A protein surface that sets greasy side chains beside a row of positive charges poses a double problem: a binder must cover the nonpolar atoms without leaving the charges cut off from both water and a partner. The target here, a GST N-terminal domain-containing protein from Gammaproteobacteria, presented such a surface to a nanobody. All structures and effects were computed rather than measured, with each outcome resting on how a structure prediction rated the interface.

Target sequence: MKYTLYHMGHCPYCKKVIKHINKLQLDVSYKDLDIHEKLRTELKNGGGKVQVPCLLIEKKGQSAIWMYESQEIINYLS

Starting nanobody, numbered sequentially rather than by an antibody scheme: QVQLQESGGGLVQPGGSLRLSCAASGFTIISAYMSWVRQAPGKGLEVVSDIFDEDDLTYYADSVRGRFTISRDNAKNTLYLQMNSLKPEDTAVYYCAKLIWSGASTTIEYRGPGTQVTVSS

The predicted pose of the binder on its target:
Amino acid sequence: MKYTLYHMGHCPYCKKVIKHINKLQLDVSYKDLDIHEKLRTELKNGGGKVQVPCLLIEKKGQSAIWMYESQEIINYLS
Amino acid sequence: QVQLQESGGGLVQPGGSLRLSCAASGFTIISAYMSWVRQAPGKGLEVVSDIFDEDDLTYYADSVRGRFTISRDNAKNTLYLQMNSLKPEDTAVYYCAKLIWSGASTTIEYRGPGTQVTVSS
């Protein structure tokens, strides 16, 4: 199971998700849309919209899941 | 009816301190995405600091980090900005604002008339 969080620095909901991840000490990779403009295109192509936070969930043998909405992400990672 | 009213601005010397207040009515700030936004002469709006309601999740612009502190008093429904070690480049009109996050950006839903801060010797 590999987790990647797409986020932005000014995003309050991203901060909520990141705080939750850190509290549980989860292994999550971060992609900051403020640093690399190509990540906006990557997020749109993969998940369907440029919206943060978005959790990319990758599991061997399964299609990737692009999970939007901070509360759903928090609930999933609980 | 939503109202935001800033106070506490003024003239201060470099290195000085000011505390801005923003009285809110028509909504409860504890559940809101609140911010201080400033506009320096001849410049656009800059988000100085914001606070997200439930766990005091805060943001500070790099230019003010370590010098300014955003806070709120939920019983008084009031937002604050403590400004220390003020510099001439902090000279601006400061607005209290209620923000909306729209998935990839912020927008100002409401703001007050602003309060002038002038840092000059």

On the target, Pro12, Tyr13, Lys15, Lys16 and Lys19 were helical, while Met8, His10, Cys11 and Val50 to Val52 lay in loops. The binder's CDR1 met target Pro12 through Tyr33, and its CDR2 faced the helical residues. In CDR3, Trp101 lay across the largely nonpolar patch around target Cys11, Pro12 and Val52.

## Variant 1: positions 57 and 59

Isoleucine in place of Leu57, with aspartate in place of Tyr59, was predicted to improve binding over the start. Ile57 rested against target Lys15 and Lys16, as leucine had. Asp59 exchanged the tyrosine's hydrogen bond to target His10 for a salt bridge with Lys15. Charge pairing plausibly helped, although the two CDR2 replacements were not separated. This became the working design.

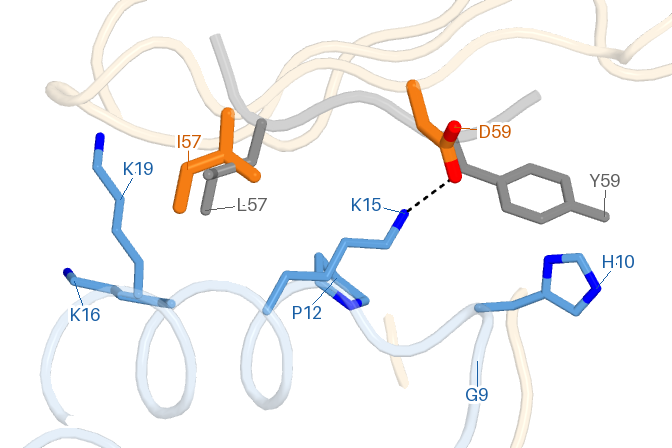
Isoleucine in place of Leu57 and aspartate in place of Tyr59 near target His10, Lys15 and Lys16, with old side chains gray, new ones orange and target residues blue. Only one of the repeated predictions is pictured each time, with dashes for its possible hydrogen bonds; the description keeps to bonds found in a majority of the models.

## Variant 2: positions 52 and 57

Computed binding went down with leucine in place of Phe52 and tyrosine in place of Ile57. Both kept their target neighbors, with Leu52 also reaching Lys16 and Tyr57 reaching Lys19. Target Lys16 gained a salt bridge to binder Asp55 but lost contact with binder Asp53. Touching more residues evidently did not ensure a better fit, and the working design stood.

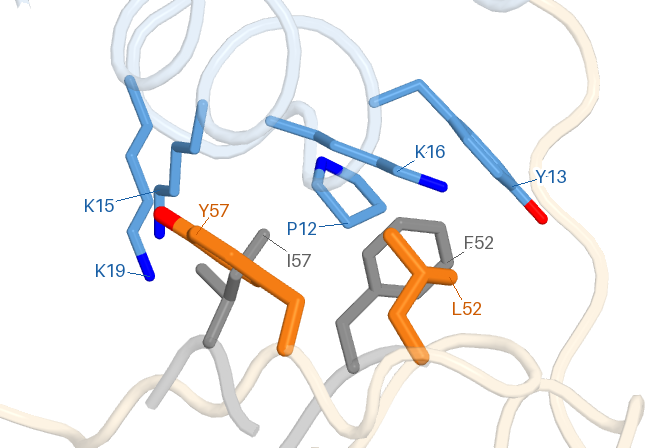
Leucine in place of Phe52 and tyrosine in place of Ile57, near target Pro12, Tyr13, Lys16 and Lys19.

## Variant 3: positions 55 and 57

Glutamine in place of Asp55 and glutamate in place of Ile57 were computed to be strongly unfavorable. Position 55 remained marginal to the interface. Glu57 formed a salt bridge with target Lys19 but gave up the packing on Lys15 and Lys16. Lysine has a long hydrocarbon stem, and covering it may have mattered more here than pairing with a charged tip.

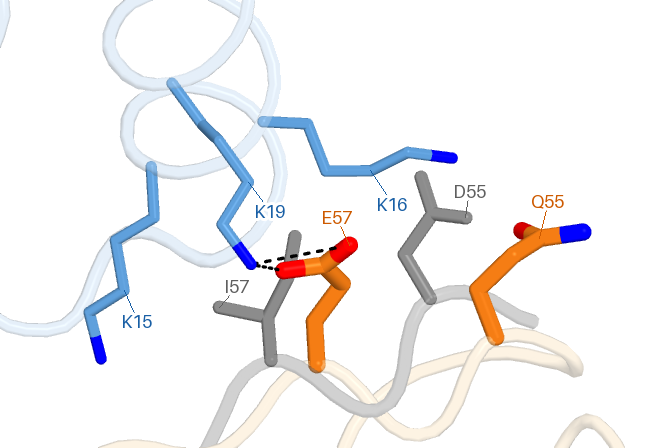
Glutamate in place of Ile57 and glutamine in place of Asp55, beside target Lys15, Lys16 and Lys19.

## Variant 4: positions 33 and 104

Tryptophan in place of Tyr33, together with methionine in place of Ala104, was predicted to boost binding. Trp33 lay on target Pro12, as tyrosine had. Where Ala104 had only grazed the target, Met104 reached its Met8, Leu33, Arg40, Val50 and Gln51. Either the broader ring or the longer CDR3 side chain could have buried more nonpolar surface. Both entered the working design.

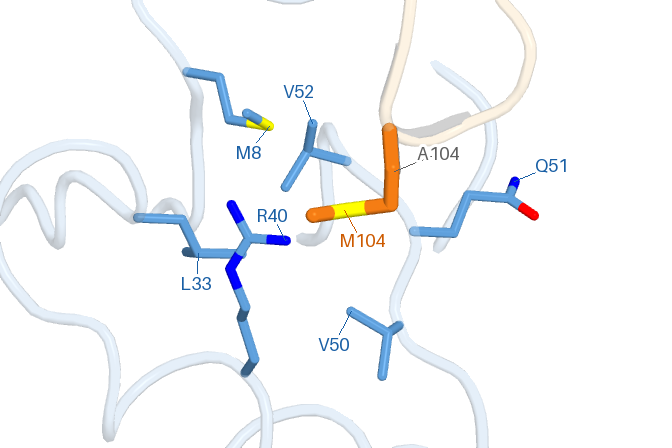
Methionine in place of Ala104, among target Met8, Leu33, Arg40, Val50 and Gln51.

## Variant 5: positions 102 and 104

With glutamate in place of Ser102 and alanine in place of Met104, computed binding went up. The contacts did not explain this: the methionine's packing was lost, and neither residue at 102 touched the target consistently. Longer-range attraction to the target's positive charges was one possibility. This became the working design, showing that Met104 was dispensable in this combination.

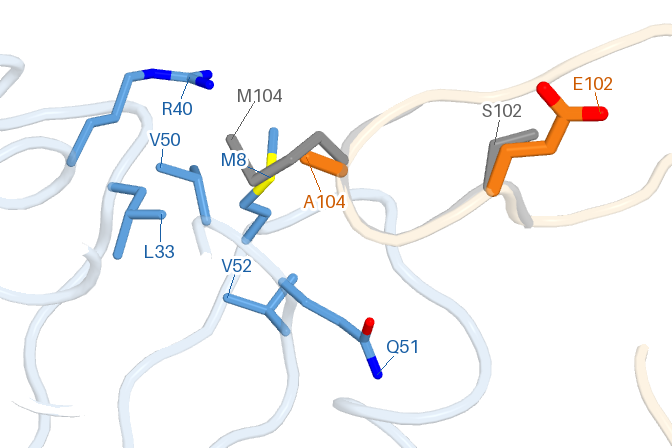
Alanine in place of Met104 and glutamate in place of Ser102, with target Met8, Arg40 and Val50.

## Variant 6: positions 33 and 52

The variant with isoleucine in place of Trp33 and tryptophan in place of Phe52 was expected to be a much weaker binder. Yet Ile33 kept target Pro12 and added Tyr13, while Trp52 retained the phenylalanine's partners. Since both positions bore on the same proline, redistributing their bulk may have spoiled the fit. Neither replacement was kept.

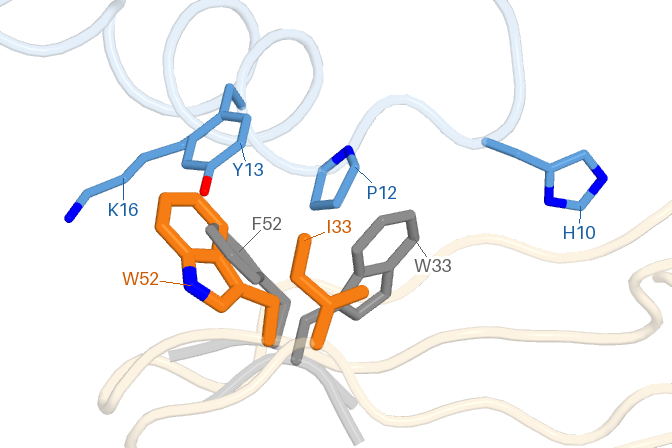
Tryptophan in place of Phe52 and isoleucine in place of Trp33, around target Pro12, Tyr13 and Lys16.

## Variant 7: positions 52 and 103

Threonine in place of Phe52 and tyrosine in place of Gly103 were predicted to impair binding severely. The short threonine touched target Pro12 but no longer Tyr13 or Lys16. Tyr103 preserved the backbone hydrogen bond to target Val52 and leaned on Gln51, and new polar contacts appeared elsewhere. These gains apparently could not offset the missing phenyl ring.

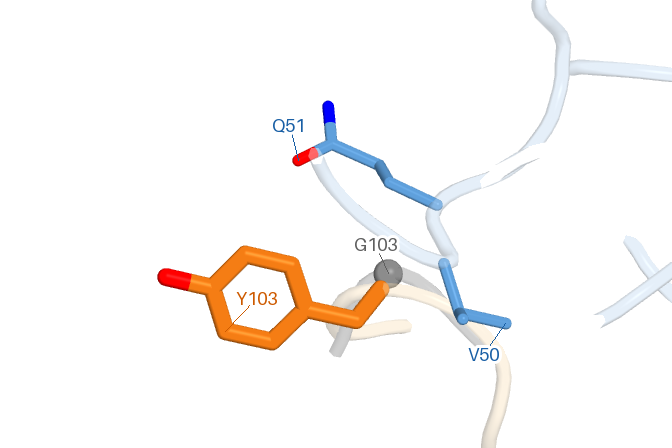
Tyrosine in place of Gly103, beside target Val50 and Gln51.

## Variant 8: positions 59 and 106

Computed binding went down sharply with glutamate in place of Asp59 and valine in place of Thr106. Glu59 still paired with target Lys15, but binder Ile57 no longer covered that lysine, and position 106 lost a faint contact with target His10. The longer acid may have shifted the lysine, so that keeping the charge did not preserve the geometry.

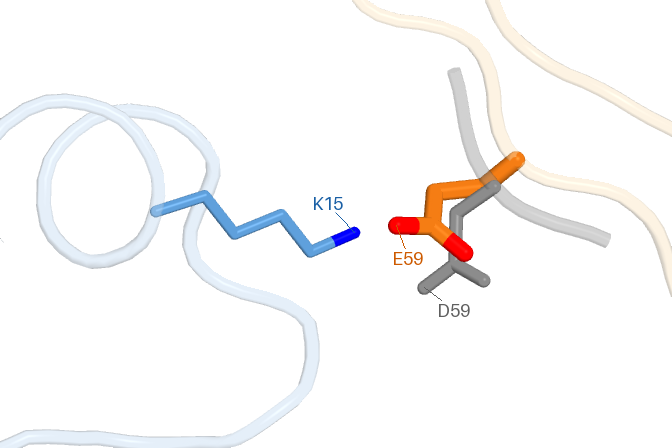
Glutamate in place of Asp59, next to target Lys15.

## Variant 9: positions 57 and 101

Phenylalanine in place of both Ile57 and Trp101 was computed to be highly unfavorable. Position 57 lost contact with target Lys16. Phe101 lost target Met8 and the hydrogen bond to the backbone of Val52. A phenyl ring is smaller than an indole and lacks its NH donor, which probably contributed.

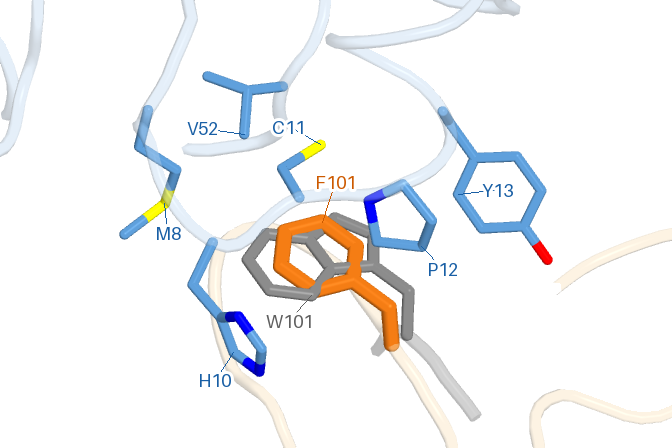
Phenylalanine in place of Trp101, with target Met8, Cys11, Pro12, Tyr13 and Val52.

## Variant 10: positions 55 and 57

Arginine in place of Asp55 and aspartate in place of Ile57 were predicted to diminish binding. Arg55 found no lasting partner. Asp57 merely brushed target Lys19, whereas isoleucine had lain along Lys15, Lys16 and Lys19. As in variant 3, an acid seemed a poor substitute for that packing, and arginine may have added repulsion.

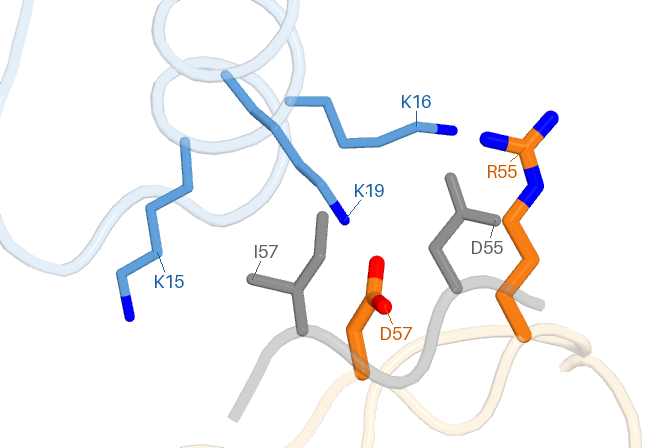
Aspartate in place of Ile57 and arginine in place of Asp55, near target Lys15, Lys16 and Lys19.

## Variant 11: positions 33 and 104

Leucine in place of Trp33 and valine in place of Ala104 left computed binding about the same. The leucine still covered target Pro12, Val104 settled against target Met8 and Val50, and binder Asp59 gained a hydrogen bond to target His10. Both replacements may have been neutral, or their effects may have cancelled. The working design remained variant 5.

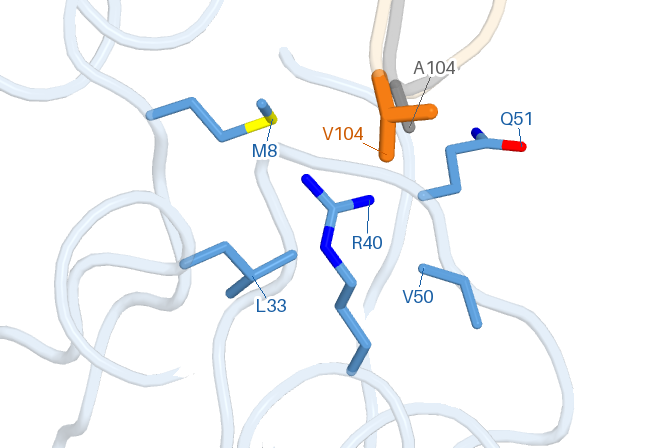
Valine in place of Ala104, near target Met8, Arg40 and Val50.

## Variant 12: positions 53 and 106

A weaker binder was expected from glutamate in place of Asp53 and isoleucine in place of Thr106. Glu53 kept the salt bridge to target Lys16 but lost the aspartate's packing against it, while binder Asp55 also paired with that lysine. Position 106 stayed peripheral. The shorter acid perhaps sat more snugly, as suspected at position 59.

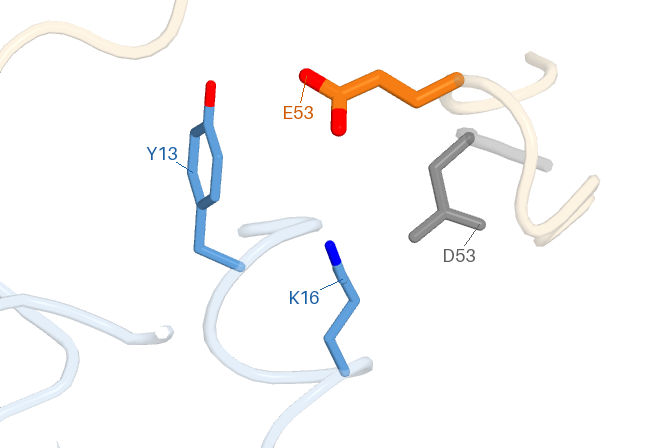
Glutamate in place of Asp53, with target Tyr13 and Lys16.

## Variant 13: positions 33 and 101

Tyrosine in place of Trp33 and phenylalanine in place of Trp101 were predicted to diminish binding greatly. Phe101 kept the tryptophan's packing partners this time, but again lacked the hydrogen bond to target Val52. New contacts, including a hydrogen bond from Tyr33 to the backbone of target His10, did not compensate. This suggested a role for the indole NH at 101, without isolating it.

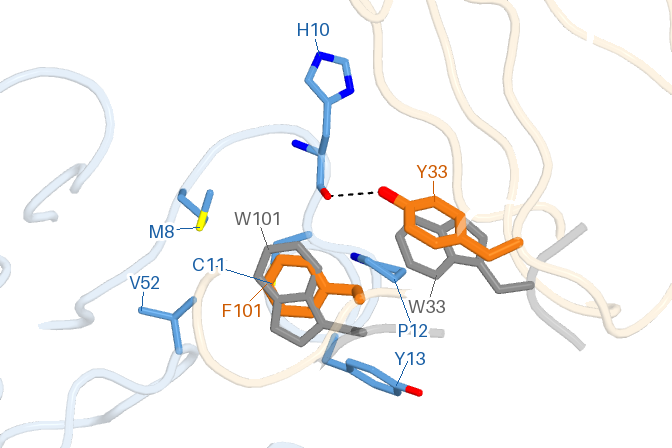
Phenylalanine in place of Trp101 and tyrosine in place of Trp33, around target His10, Pro12 and Val52.

## Variant 14: positions 52 and 101

Tryptophan in place of Phe52, with phenylalanine in place of Trp101, was computed to be very unfavorable. The complex could not be modelled reliably, so no contacts could be interpreted. The swap preserved overall composition, suggesting that it mattered which ring sat where.

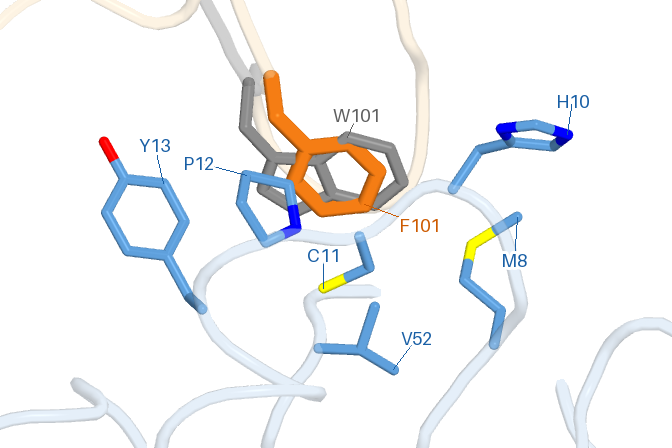
Phenylalanine in place of Trp101, shown with target Met8, Pro12, Tyr13 and Val52.

## Variant 15: positions 52 and 101

With tyrosine in place of Phe52 and glutamate in place of Trp101, computed binding went down steeply. Again the binder's placement was uncertain. On general grounds, a carboxylate would be costly to bury on the nonpolar patch that tryptophan had covered, though the new hydroxyl at 52 could also have contributed.

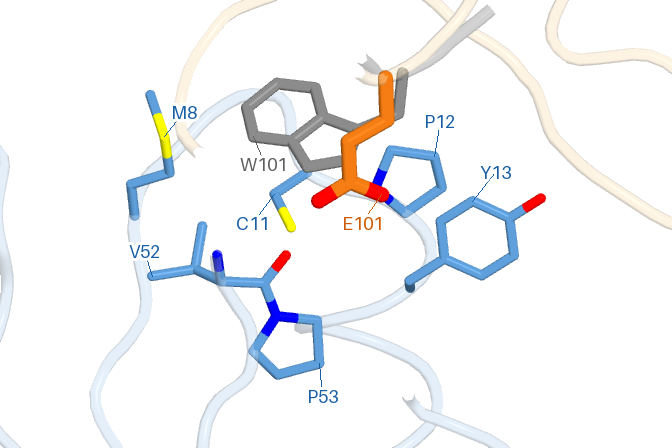
Glutamate in place of Trp101, shown with target Met8, Cys11, Tyr13 and Val52.

## Variant 16: positions 103 and 104

Asparagine in place of Gly103 and valine in place of Ala104 were predicted to leave binding essentially unchanged. Asn103 kept the hydrogen bond to target Val52, which required only backbone atoms. Val104 again met target Met8 and Val50 without evident benefit. This stretch of CDR3 appeared tolerant, but neither replacement was carried forward.

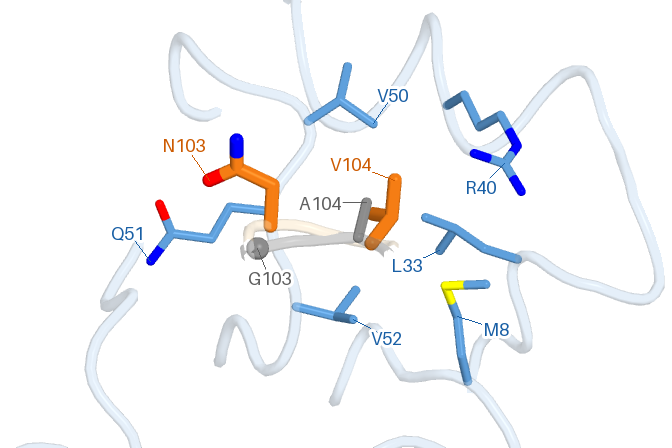
Valine in place of Ala104 and asparagine in place of Gly103, near target Met8, Val50 and Val52.

## Variant 17: positions 33 and 55

Phenylalanine in place of Trp33 and tyrosine in place of Asp55 were expected to give a far weaker binder. Phe33 still lay on target Pro12, and position 55 lost only a glancing contact with target Lys19. The contacts did not account for so large an effect, although a smaller ring or a lost negative charge might have mattered.

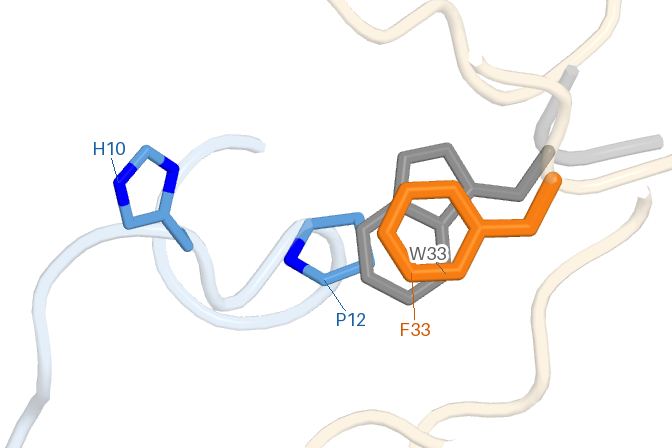
Phenylalanine in place of Trp33, beside target His10 and Pro12.

## Variant 18: positions 57 and 101

Valine in place of Ile57 and tyrosine in place of Trp101 were predicted to impair binding greatly. No trustworthy arrangement of the complex emerged. Valine offered less surface to the target's lysines, and tyrosine placed its hydrogen bond donor differently from tryptophan, but both explanations remained conjecture.

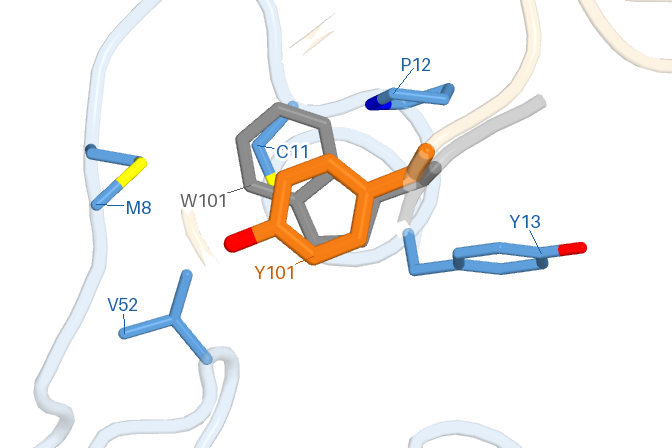
Tyrosine in place of Trp101, shown with target Met8, Pro12, Tyr13 and Val52.

## Variant 19: positions 33 and 59

Tyrosine in place of both Trp33 and Asp59, restoring the starting residues, was computed to be strongly unfavorable. Tyr33 stayed on target Pro12, while Tyr59 rested on target His10 and the salt bridge with Lys15 disappeared. This fitted the charge pairing proposed for variant 1, though position 33 may have shared in the effect.

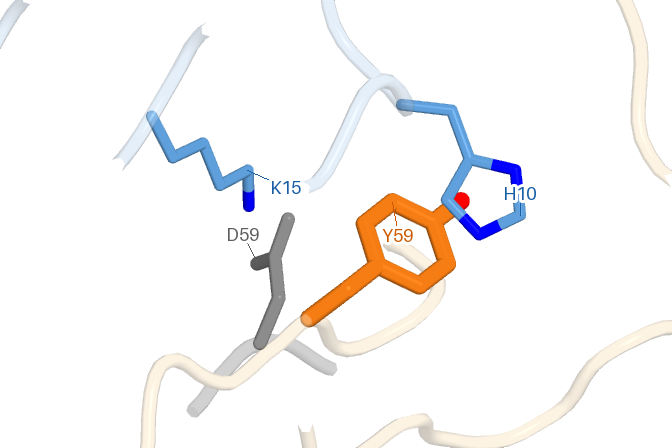
Tyrosine in place of Asp59, with target His10 and Lys15.

## The final design and what the site favored

Variant 5 was the best design overall and was expected to be a much stronger binder than the start. It carried tryptophan in place of Tyr33, isoleucine in place of Leu57, aspartate in place of Tyr59 and glutamate in place of Ser102, and its interface was modelled with confidence.

Final sequence: QVQLQESGGGLVQPGGSLRLSCAASGFTIISAWMSWVRQAPGKGLEVVSDIFDEDDITDYADSVRGRFTISRDNAKNTLYLQMNSLKPEDTAVYYCAKLIWEGASTTIEYRGPGTQVTVSS

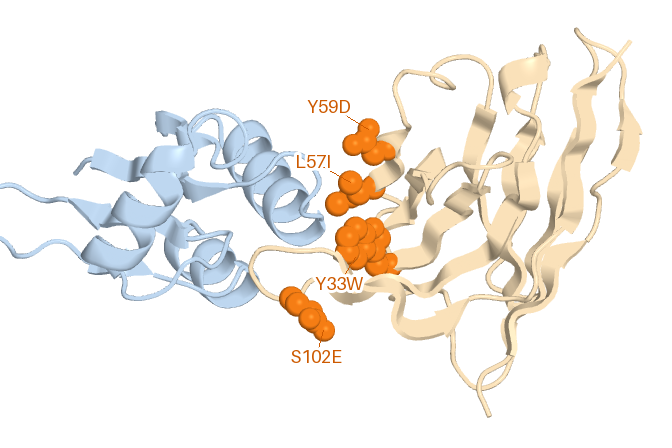
The whole final complex, with the target pale blue, the binder pale orange and side chains that differ from the start as orange spheres.

Because replacements came in pairs, preferences at single positions remained inferences. On the nonpolar part of the site, the predictions favored binder Trp101, which covered target Met8, Cys11, Pro12, Tyr13 and Val52 and hydrogen bonded to the Val52 backbone, as did the backbone of binder Gly103. They also favored binder Phe52 across target Pro12, Tyr13 and Lys16, and tryptophan at binder position 33 against the same proline, with leucine tolerated there in one pairing.

Along the target's lysines, the predictions favored a branched nonpolar side chain, binder Ile57, flanked by short acids: Asp53 for target Lys16 and Asp59 for target Lys15. Alanine sufficed at binder position 104, and Glu102 was retained without a direct contact. The predictions argued against replacing Trp101 or Phe52, even with other aromatics, against putting an acid at 57, and against lengthening the acids at 53 and 59.